An isoleucine sat on a helix in the middle of our site, with an arginine and a lysine close by. It belonged to our target, a DUF5611 domain-containing protein, and facing it was a nanobody of 119 residues. None of these binders was made or tested, so every structure and outcome here was computed.

The target: MQIQPIKRGHGKNLEGDGLRRILADVFGEEHVGESSGKYEVFYGALNPLRTWLEGKGLAVETIMKKDVDEEVARDTIKKYNQFLDRATGYTAKERIKRARKGG

The starting nanobody: EVQLVESGGGLVQPGRSLTLSCAASGFTVSNSVMGWYRQAPGKQRELVAAIFQSLTLYADSVKGRFTISRDNAKNSIYLQMNSLRPEDTALYYCARALSFDEDADPDVWGQGTQVTVSS

Modelled complex:
């Protein structure tokens, strides 16, 4: 499990149905399950993605299929990063930069 | 400040094995899409293997023979290459990507390490 930082002021976009809407937009409604504000996505190599709001951050857990075609793997990573971009308010470049410090 | 340094290449006979290493500095490999690419003379650079969290992927030409792995404590990735063939001869690069997209190149590259498979 990782807790992804959410950009200041962006968390309001995830309240209520907001996180579900982002998941549905990125992965497709038919691939998104919900129980008590926690979501599961079975899409591509994700088997599953689990995600929910945890304090001021976004909890993310992933279990990936191991033997997927290259096209499926590429699409899965692309969609996963699109989800994180929208949910956190940070681009992939910003998330990498924020995580890199030995500080 | 971001740097990737490959090592472990060399000249080997067909059927033998090599392990390539890539040490990263200036960023954390566990939070990145990391990959091995190769370029043979006269050919385009191609993806060999990639790792993102627990997901690994392989080019069809290397499935079952090559294994990518990551050591978070050493901030490094590896490519175990078994059953090497002359067709595997190439300059092998470690790379970091921001996303894994057919149209996007990785944004950080190592200098490469040569692998030559010859009788």
């Amino acid at each position: 499990m990782q807790i992804q930082p959410i950009k200041r002021g962006h968390g309001k976009n995830l309240e209520g149905d907001g996180l579900r809407r982002i998941l549905a937009d990125v992965f497709g409604e038919e691939h998104v399950g919900e129980s008590s504000g926690k979501y599961e996505v079975f899409y591509g190599a994700l088997n599953p993605l689990r995600t929910w709001l945890e304090g001021k951050g976004l909890a993310v857990e992933t279990i990936m299929k191991k033997d997927v075609d290259e096209e499926v793997a590429r699409d899965t990573i692309k969609k996963y990063n699109q989800f994180l971009d929208r949910a956190t308010g940070y681009t992939a470049k910003e998330r990498i930069k924020r995580a890199r410090k030995g500080g | 400040e971001v740097q990737l340094v490959e090592s472990g290449g060399g000249l080997v006979q067909p059927g033998r094995s090599l392990t390539l290493s890539c040490a990263a500095s200036g960023f954390t490999v566990s939070n990145s899409v990391m990959g091995w690419y190769r370029q043979a003379p006269g050919k385009q650079r191609e993806l060999v293997a990639a790792i993102f969290q627990s997901l690994t992927l392989y080019a069809d030409s290397v499935k079952g023979r090559f294994t990518i792995s990551r050591d978070n404590a050493k901030n490094s990735i590896y490519l175990q290459m078994n059953s090497l063939r002359p067709e595997d001869t190439a300059l092998y690069y470690c790379a970091r990507a921001l996303s894994f997209d057919e149209d996007a190149d990785p944004d950080v590259w190592g200098q490469g390490t040569q692998v030559t498979v010859s009788s």

I have numbered each chain sequentially, without an antibody scheme. That isoleucine was target I77, and the binder began with F52 and L55 of CDR2 and F100 of CDR3 gathered against it. Farther out, binder N31 and Q53 hydrogen-bonded to target Q2 and T62, respectively. Each step was compared with the working design, the best one up to that point.

## Step 1: T28→W + F100→Q

Under T28→W + F100→Q, predicted binding was worse. Binder T28, in CDR1, had only grazed target A99 and R100, while F100 had rested on I77. The variant could not be placed reliably. Losing an aromatic partner for I77 may have hurt, but so may the bulky tryptophan.

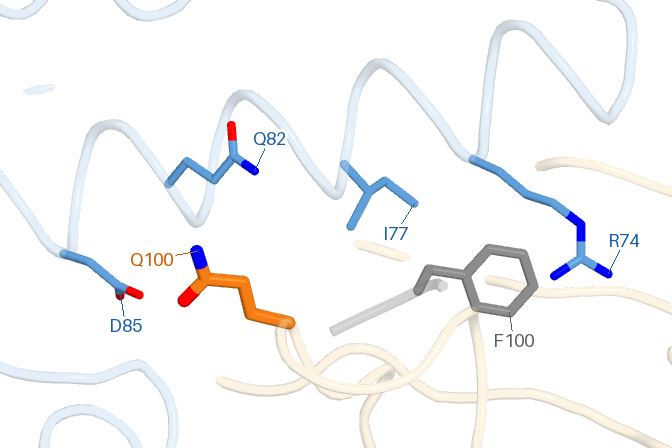
F100→Q, overlaid on the earlier pose near target R74, I77, Q82 and D85, with the old side chain gray, the new one orange and the target's residues blue. Only one of the repeated predictions is pictured each time, with dashes for its possible hydrogen bonds; the text goes by what most predictions agree on, which may be fewer bonds.

## Step 2: F52→I

F52→I in the binder was expected to lower affinity. The ring had lain against target I77 and Y80, and without it no dependable pose emerged. Isoleucine is hydrophobic too, so this spot probably needed the reach or flat face of phenylalanine.

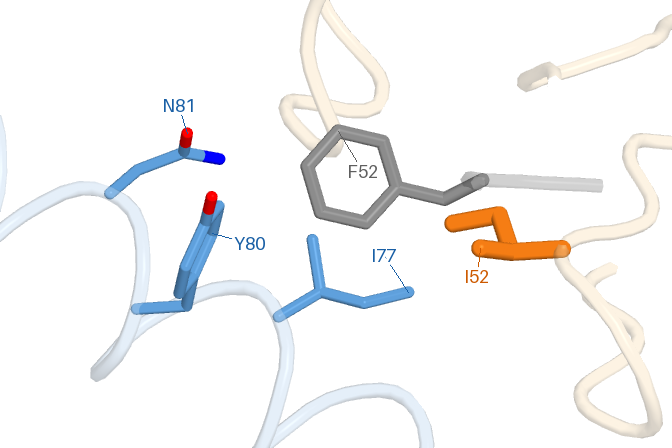
F52→I beside target I77, Y80 and N81.

## Step 3: G26→L + S99→D

With G26→L + S99→D, the nanobody was predicted to bind more readily, and both mutations were carried forward. In CDR1, position 26 traded a backbone hydrogen bond to target R100 for a glancing contact. In CDR3, serine had brushed target N81, and aspartate brushed both I77 and N81. The backbone of binder F100 also gained a hydrogen bond to target R74. An acid may have suited this basic helix, though this step could not separate the two mutations.

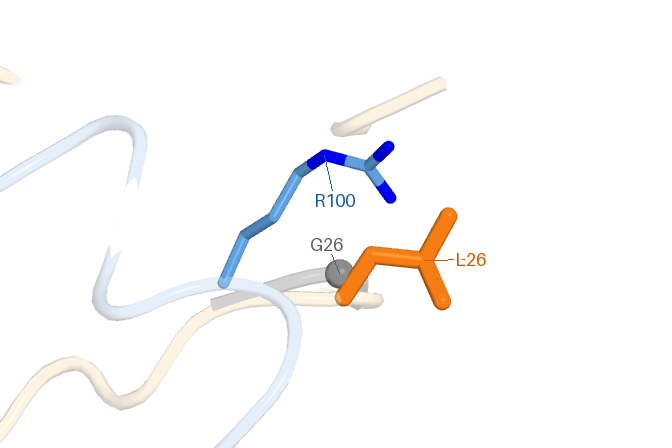
G26→L near target R100, with the old binder overlaid on the new pose.

## Step 4: T28→I + N31→S

T28→I + N31→S probably left binding just as tight, by the prediction, and neither was kept. Binder position 28 had no lasting contact with either side chain. At 31, a hydrogen bond to target Q2 faded to a light touch, suggesting that it had contributed little.

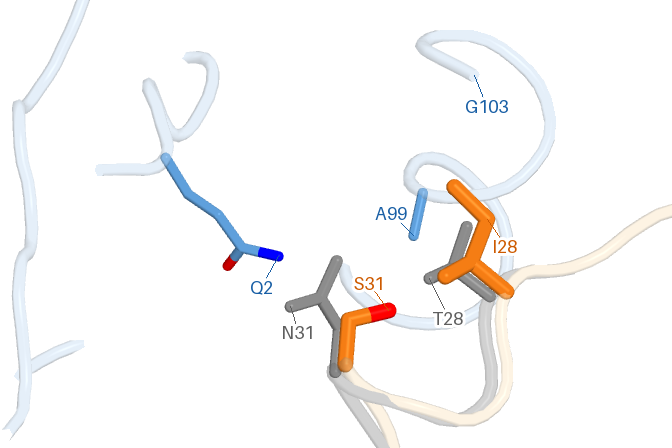
T28→I + N31→S with target Q2, A99 and G103.

## Step 5: A97→M

The A97→M variant was predicted to bind more tightly than the working design, and replaced it. In CDR3, alanine and methionine alike only skimmed target I96. Elsewhere, binder N31 settled against Q2 and D99 gained a hydrogen bond to N81, while binder R96 lost its packing against I96 and F100 its bond to R74. This mixed exchange did not clearly explain the gain.

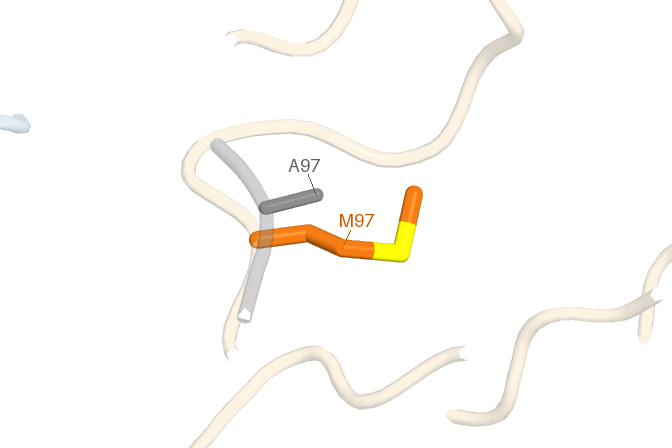
A97→M, with no target residue close enough to draw.

## Step 6: L26→G

For modelled binding, L26→G was inconsequential, so leucine stayed. It had made faint contact with target R100 and G103, and glycine made none that lasted. Since this reversal cost nothing apparent, S99→D was the likelier source of the gain in step 3.

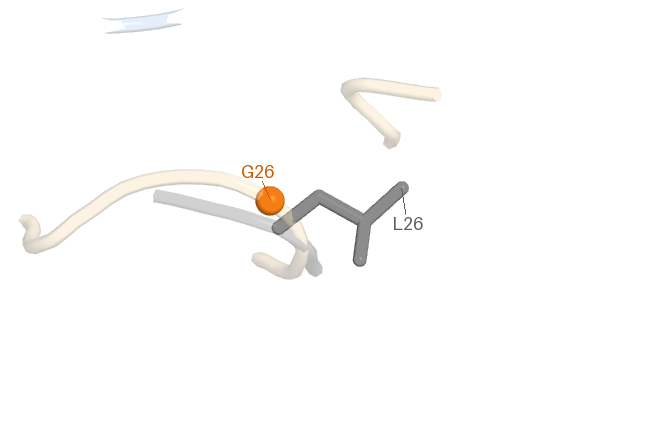
L26→G, with no target residue within drawing range.

## Step 7: S54→W + E102→W

Under S54→W + E102→W, computed binding was far worse. Binder S54, in CDR2, had hydrogen-bonded to the backbone of target K65 and leaned on K66. Binder E102, in CDR3, had formed a salt bridge with target R74. The variant had no trustworthy pose. Crowding at the loop, loss of the charge pair, or both could have been responsible.

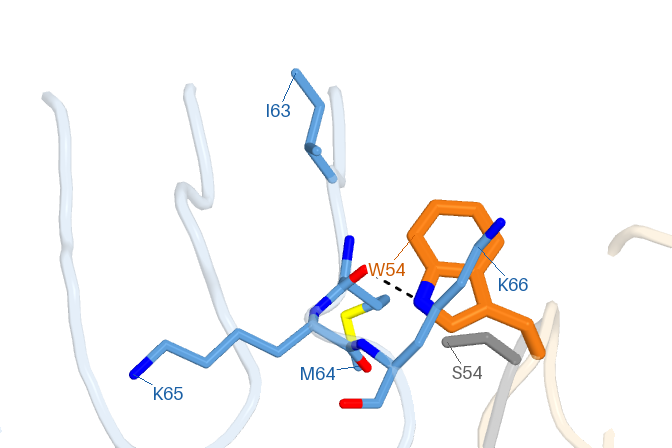
S54→W beside target I63, M64, K65 and K66.

## Step 8: L98→D

L98→D in the binder was expected to raise affinity greatly, and it joined the working design. This CDR3 leucine had lain against target A92, K93 and I96, with its backbone hydrogen-bonded to N81. Aspartate instead formed a salt bridge with K93.

Around it, binder D101 gained a salt bridge to K78, R96 a hydrogen bond to the backbone of target I96, and F52 contact with Y80, although D99 lost its bond to N81. The leucine had looked well seated, but answering the lysine's charge apparently mattered more than covering its hydrocarbon stem.

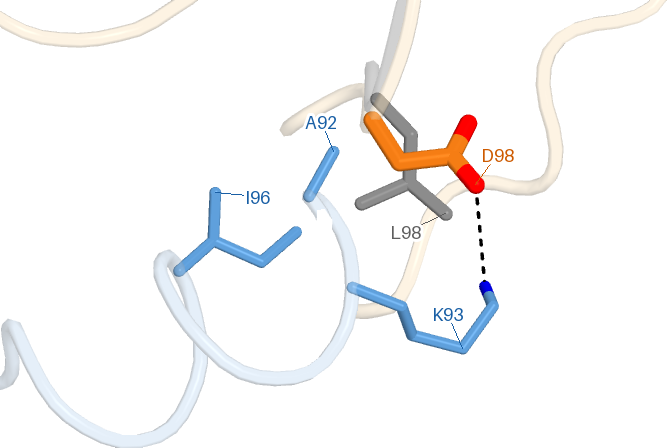
L98→D beside target A92, K93 and I96.

## Step 9: L55→E

With L55→E, the nanobody was predicted to bind far less readily. Binder L55 had nestled among target A45, M64, A73 and I77, and the variant found no convincing placement. Compare this with step 8, where an acid also replaced a leucine. Here the partners were all nonpolar, so glutamate would presumably have shed its water with no positive charge to compensate.

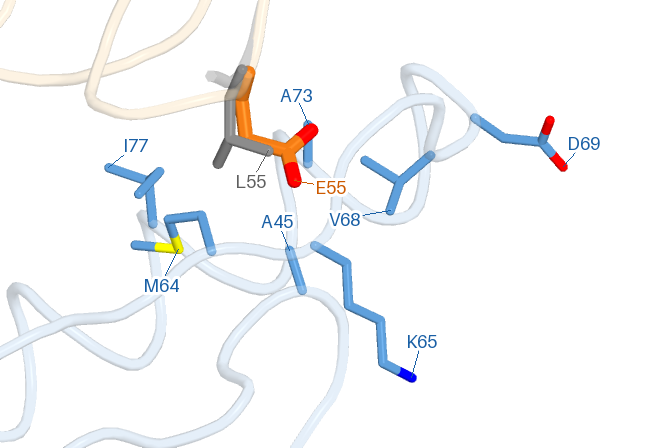
L55→E, overlaid on the earlier pose among target residues including A45, M64, A73 and I77.

## Step 10: Q53→H

Q53→H probably left modelled binding just as tight, and glutamine stayed. It had hydrogen-bonded to target T62 and rested on M64, whereas histidine lay against both. Binder D98 added packing with K93, and D101 lost its bridge to K78. Close contact may have stood in for the missing polar bonds.

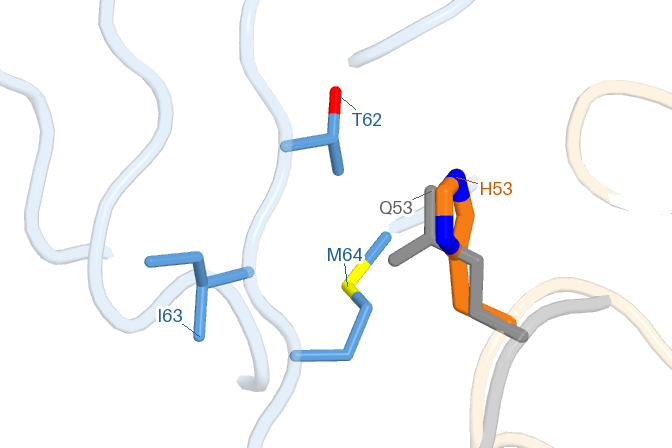
Q53→H beside target T62, I63 and M64.

## Step 11: L26→Y

The L26→Y variant was predicted to bind about as tightly as the working design, and was set aside. Leucine had grazed target R100 and K101, and tyrosine grazed only R100. Glycine, leucine and tyrosine had now fared alike, as one might expect at the rim of an interface.

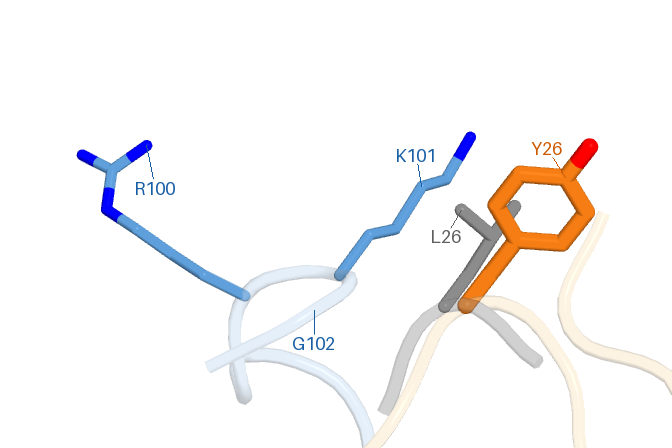
L26→Y near target R100, K101 and G102.

## Step 12: Y58→K

For predicted binding, Y58→K made no real difference, and tyrosine remained. This CDR2 position hydrogen-bonded to target E70 through its backbone both before and after, which probably explained the tolerance. Binder R96 lost its bond to the backbone of target I96 at no evident cost.

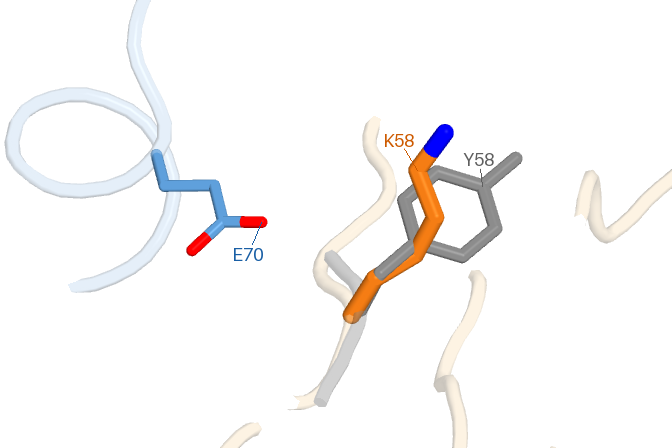
Y58→K beside target E70.

## Step 13: S54→Q + D107→Y

Under S54→Q + D107→Y, predicted binding was much worse. Binder position 54 exchanged its hydrogen bond to the K65 backbone for contact with K66. In CDR3, position 107 moved from target I96 to K97 and R100, and binder V2 also met R100. Meanwhile, binder R96 lost its hydrogen bond and D98 its salt bridge with K93. Given step 8, that bridge was a plausible cause, but neither mutation could be blamed alone.

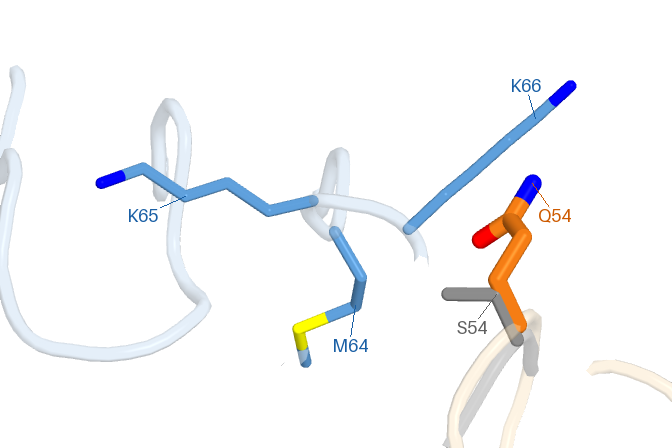
S54→Q beside target M64, K65 and K66.

## Step 14: S54→G

S54→G in the binder was expected to leave affinity intact, and was not retained. The hydrogen bond to target K65 disappeared, as did the bridge from binder D101 to K78, while D98 gained packing against K93. Losing serine's bond therefore seemed insufficient to explain steps 7 and 13. Bulk at 54, or the accompanying mutations, remained possible causes.

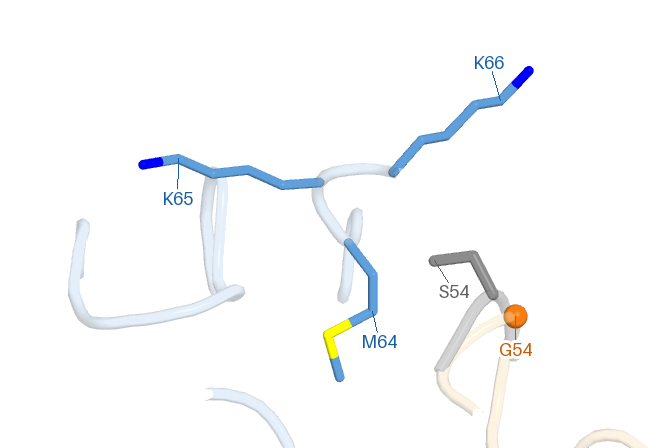
S54→G beside target M64, K65 and K66.

## Step 15: N31→H

With N31→H, the nanobody was predicted to bind as before, so the working design stood. Asparagine had rested against target Q2, and histidine did the same while adding a hydrogen bond. As in step 4, a bond to Q2 seemed to be worth little, perhaps because water competed for it.

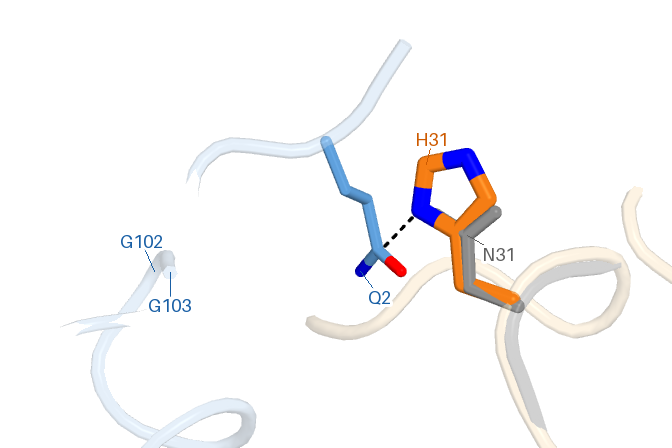
N31→H with target Q2, G102 and G103.

## Step 16: N31→F

N31→F probably left computed binding just as tight, and asparagine stayed. Phenylalanine kept the contact with target Q2, so this position seemed to accept polar and nonpolar side chains alike. Binder D101 again lost its bridge to K78 without a clear penalty.

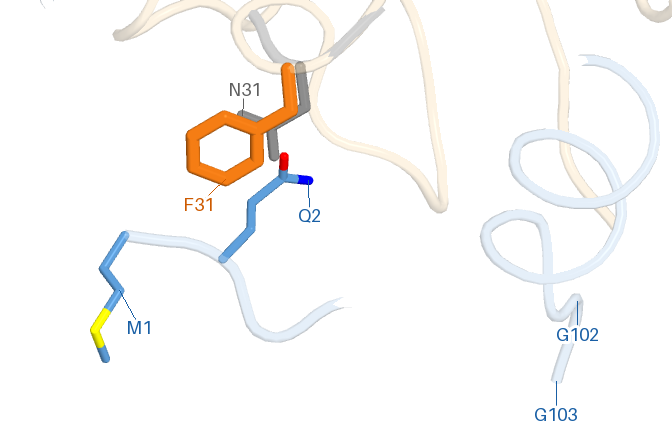
N31→F with target M1, Q2, G102 and G103.

## The best design and what the target favored

The best design was the one from step 8, carrying G26→L + A97→M + L98→D + S99→D. It was predicted to bind far better than the start, with a confidently modelled interface.

Its sequence: EVQLVESGGGLVQPGRSLTLSCAASLFTVSNSVMGWYRQAPGKQRELVAAIFQSLTLYADSVKGRFTISRDNAKNSIYLQMNSLRPEDTALYYCARMDDFDEDADPDVWGQGTQVTVSS

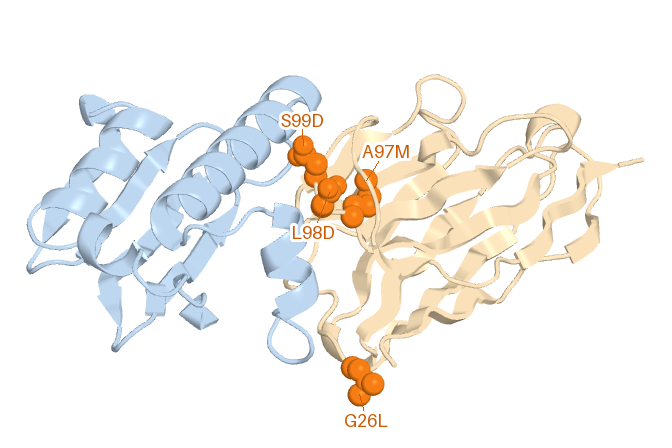
The whole final complex, with the target pale blue, the binder pale orange and the side chains that differ from the start as orange spheres.

So what did the predictions favor? At the center, they favored hydrophobic cover for target I77: an aromatic ring at binder position 52, leucine at 55 and, less certainly, phenylalanine at 100. Around that, they favored an acidic CDR3 facing the basic helices. The strongest case was binder D98 against target K93. In the final model, binder D105 also paired with K93, D99 and D101 with K78, and E102 with R74, although the D101 bridge appeared dispensable. Methionine was preferred to alanine at 97, for unclear reasons.

Binder positions 26, 31, 53 and 58 tolerated the replacements tried, and 54 accepted either serine or glycine. The predictions argued against putting a charge at 55 or removing the ring at 52, and against combining a larger residue at 54 with an aromatic in place of the acid at 102 or 107.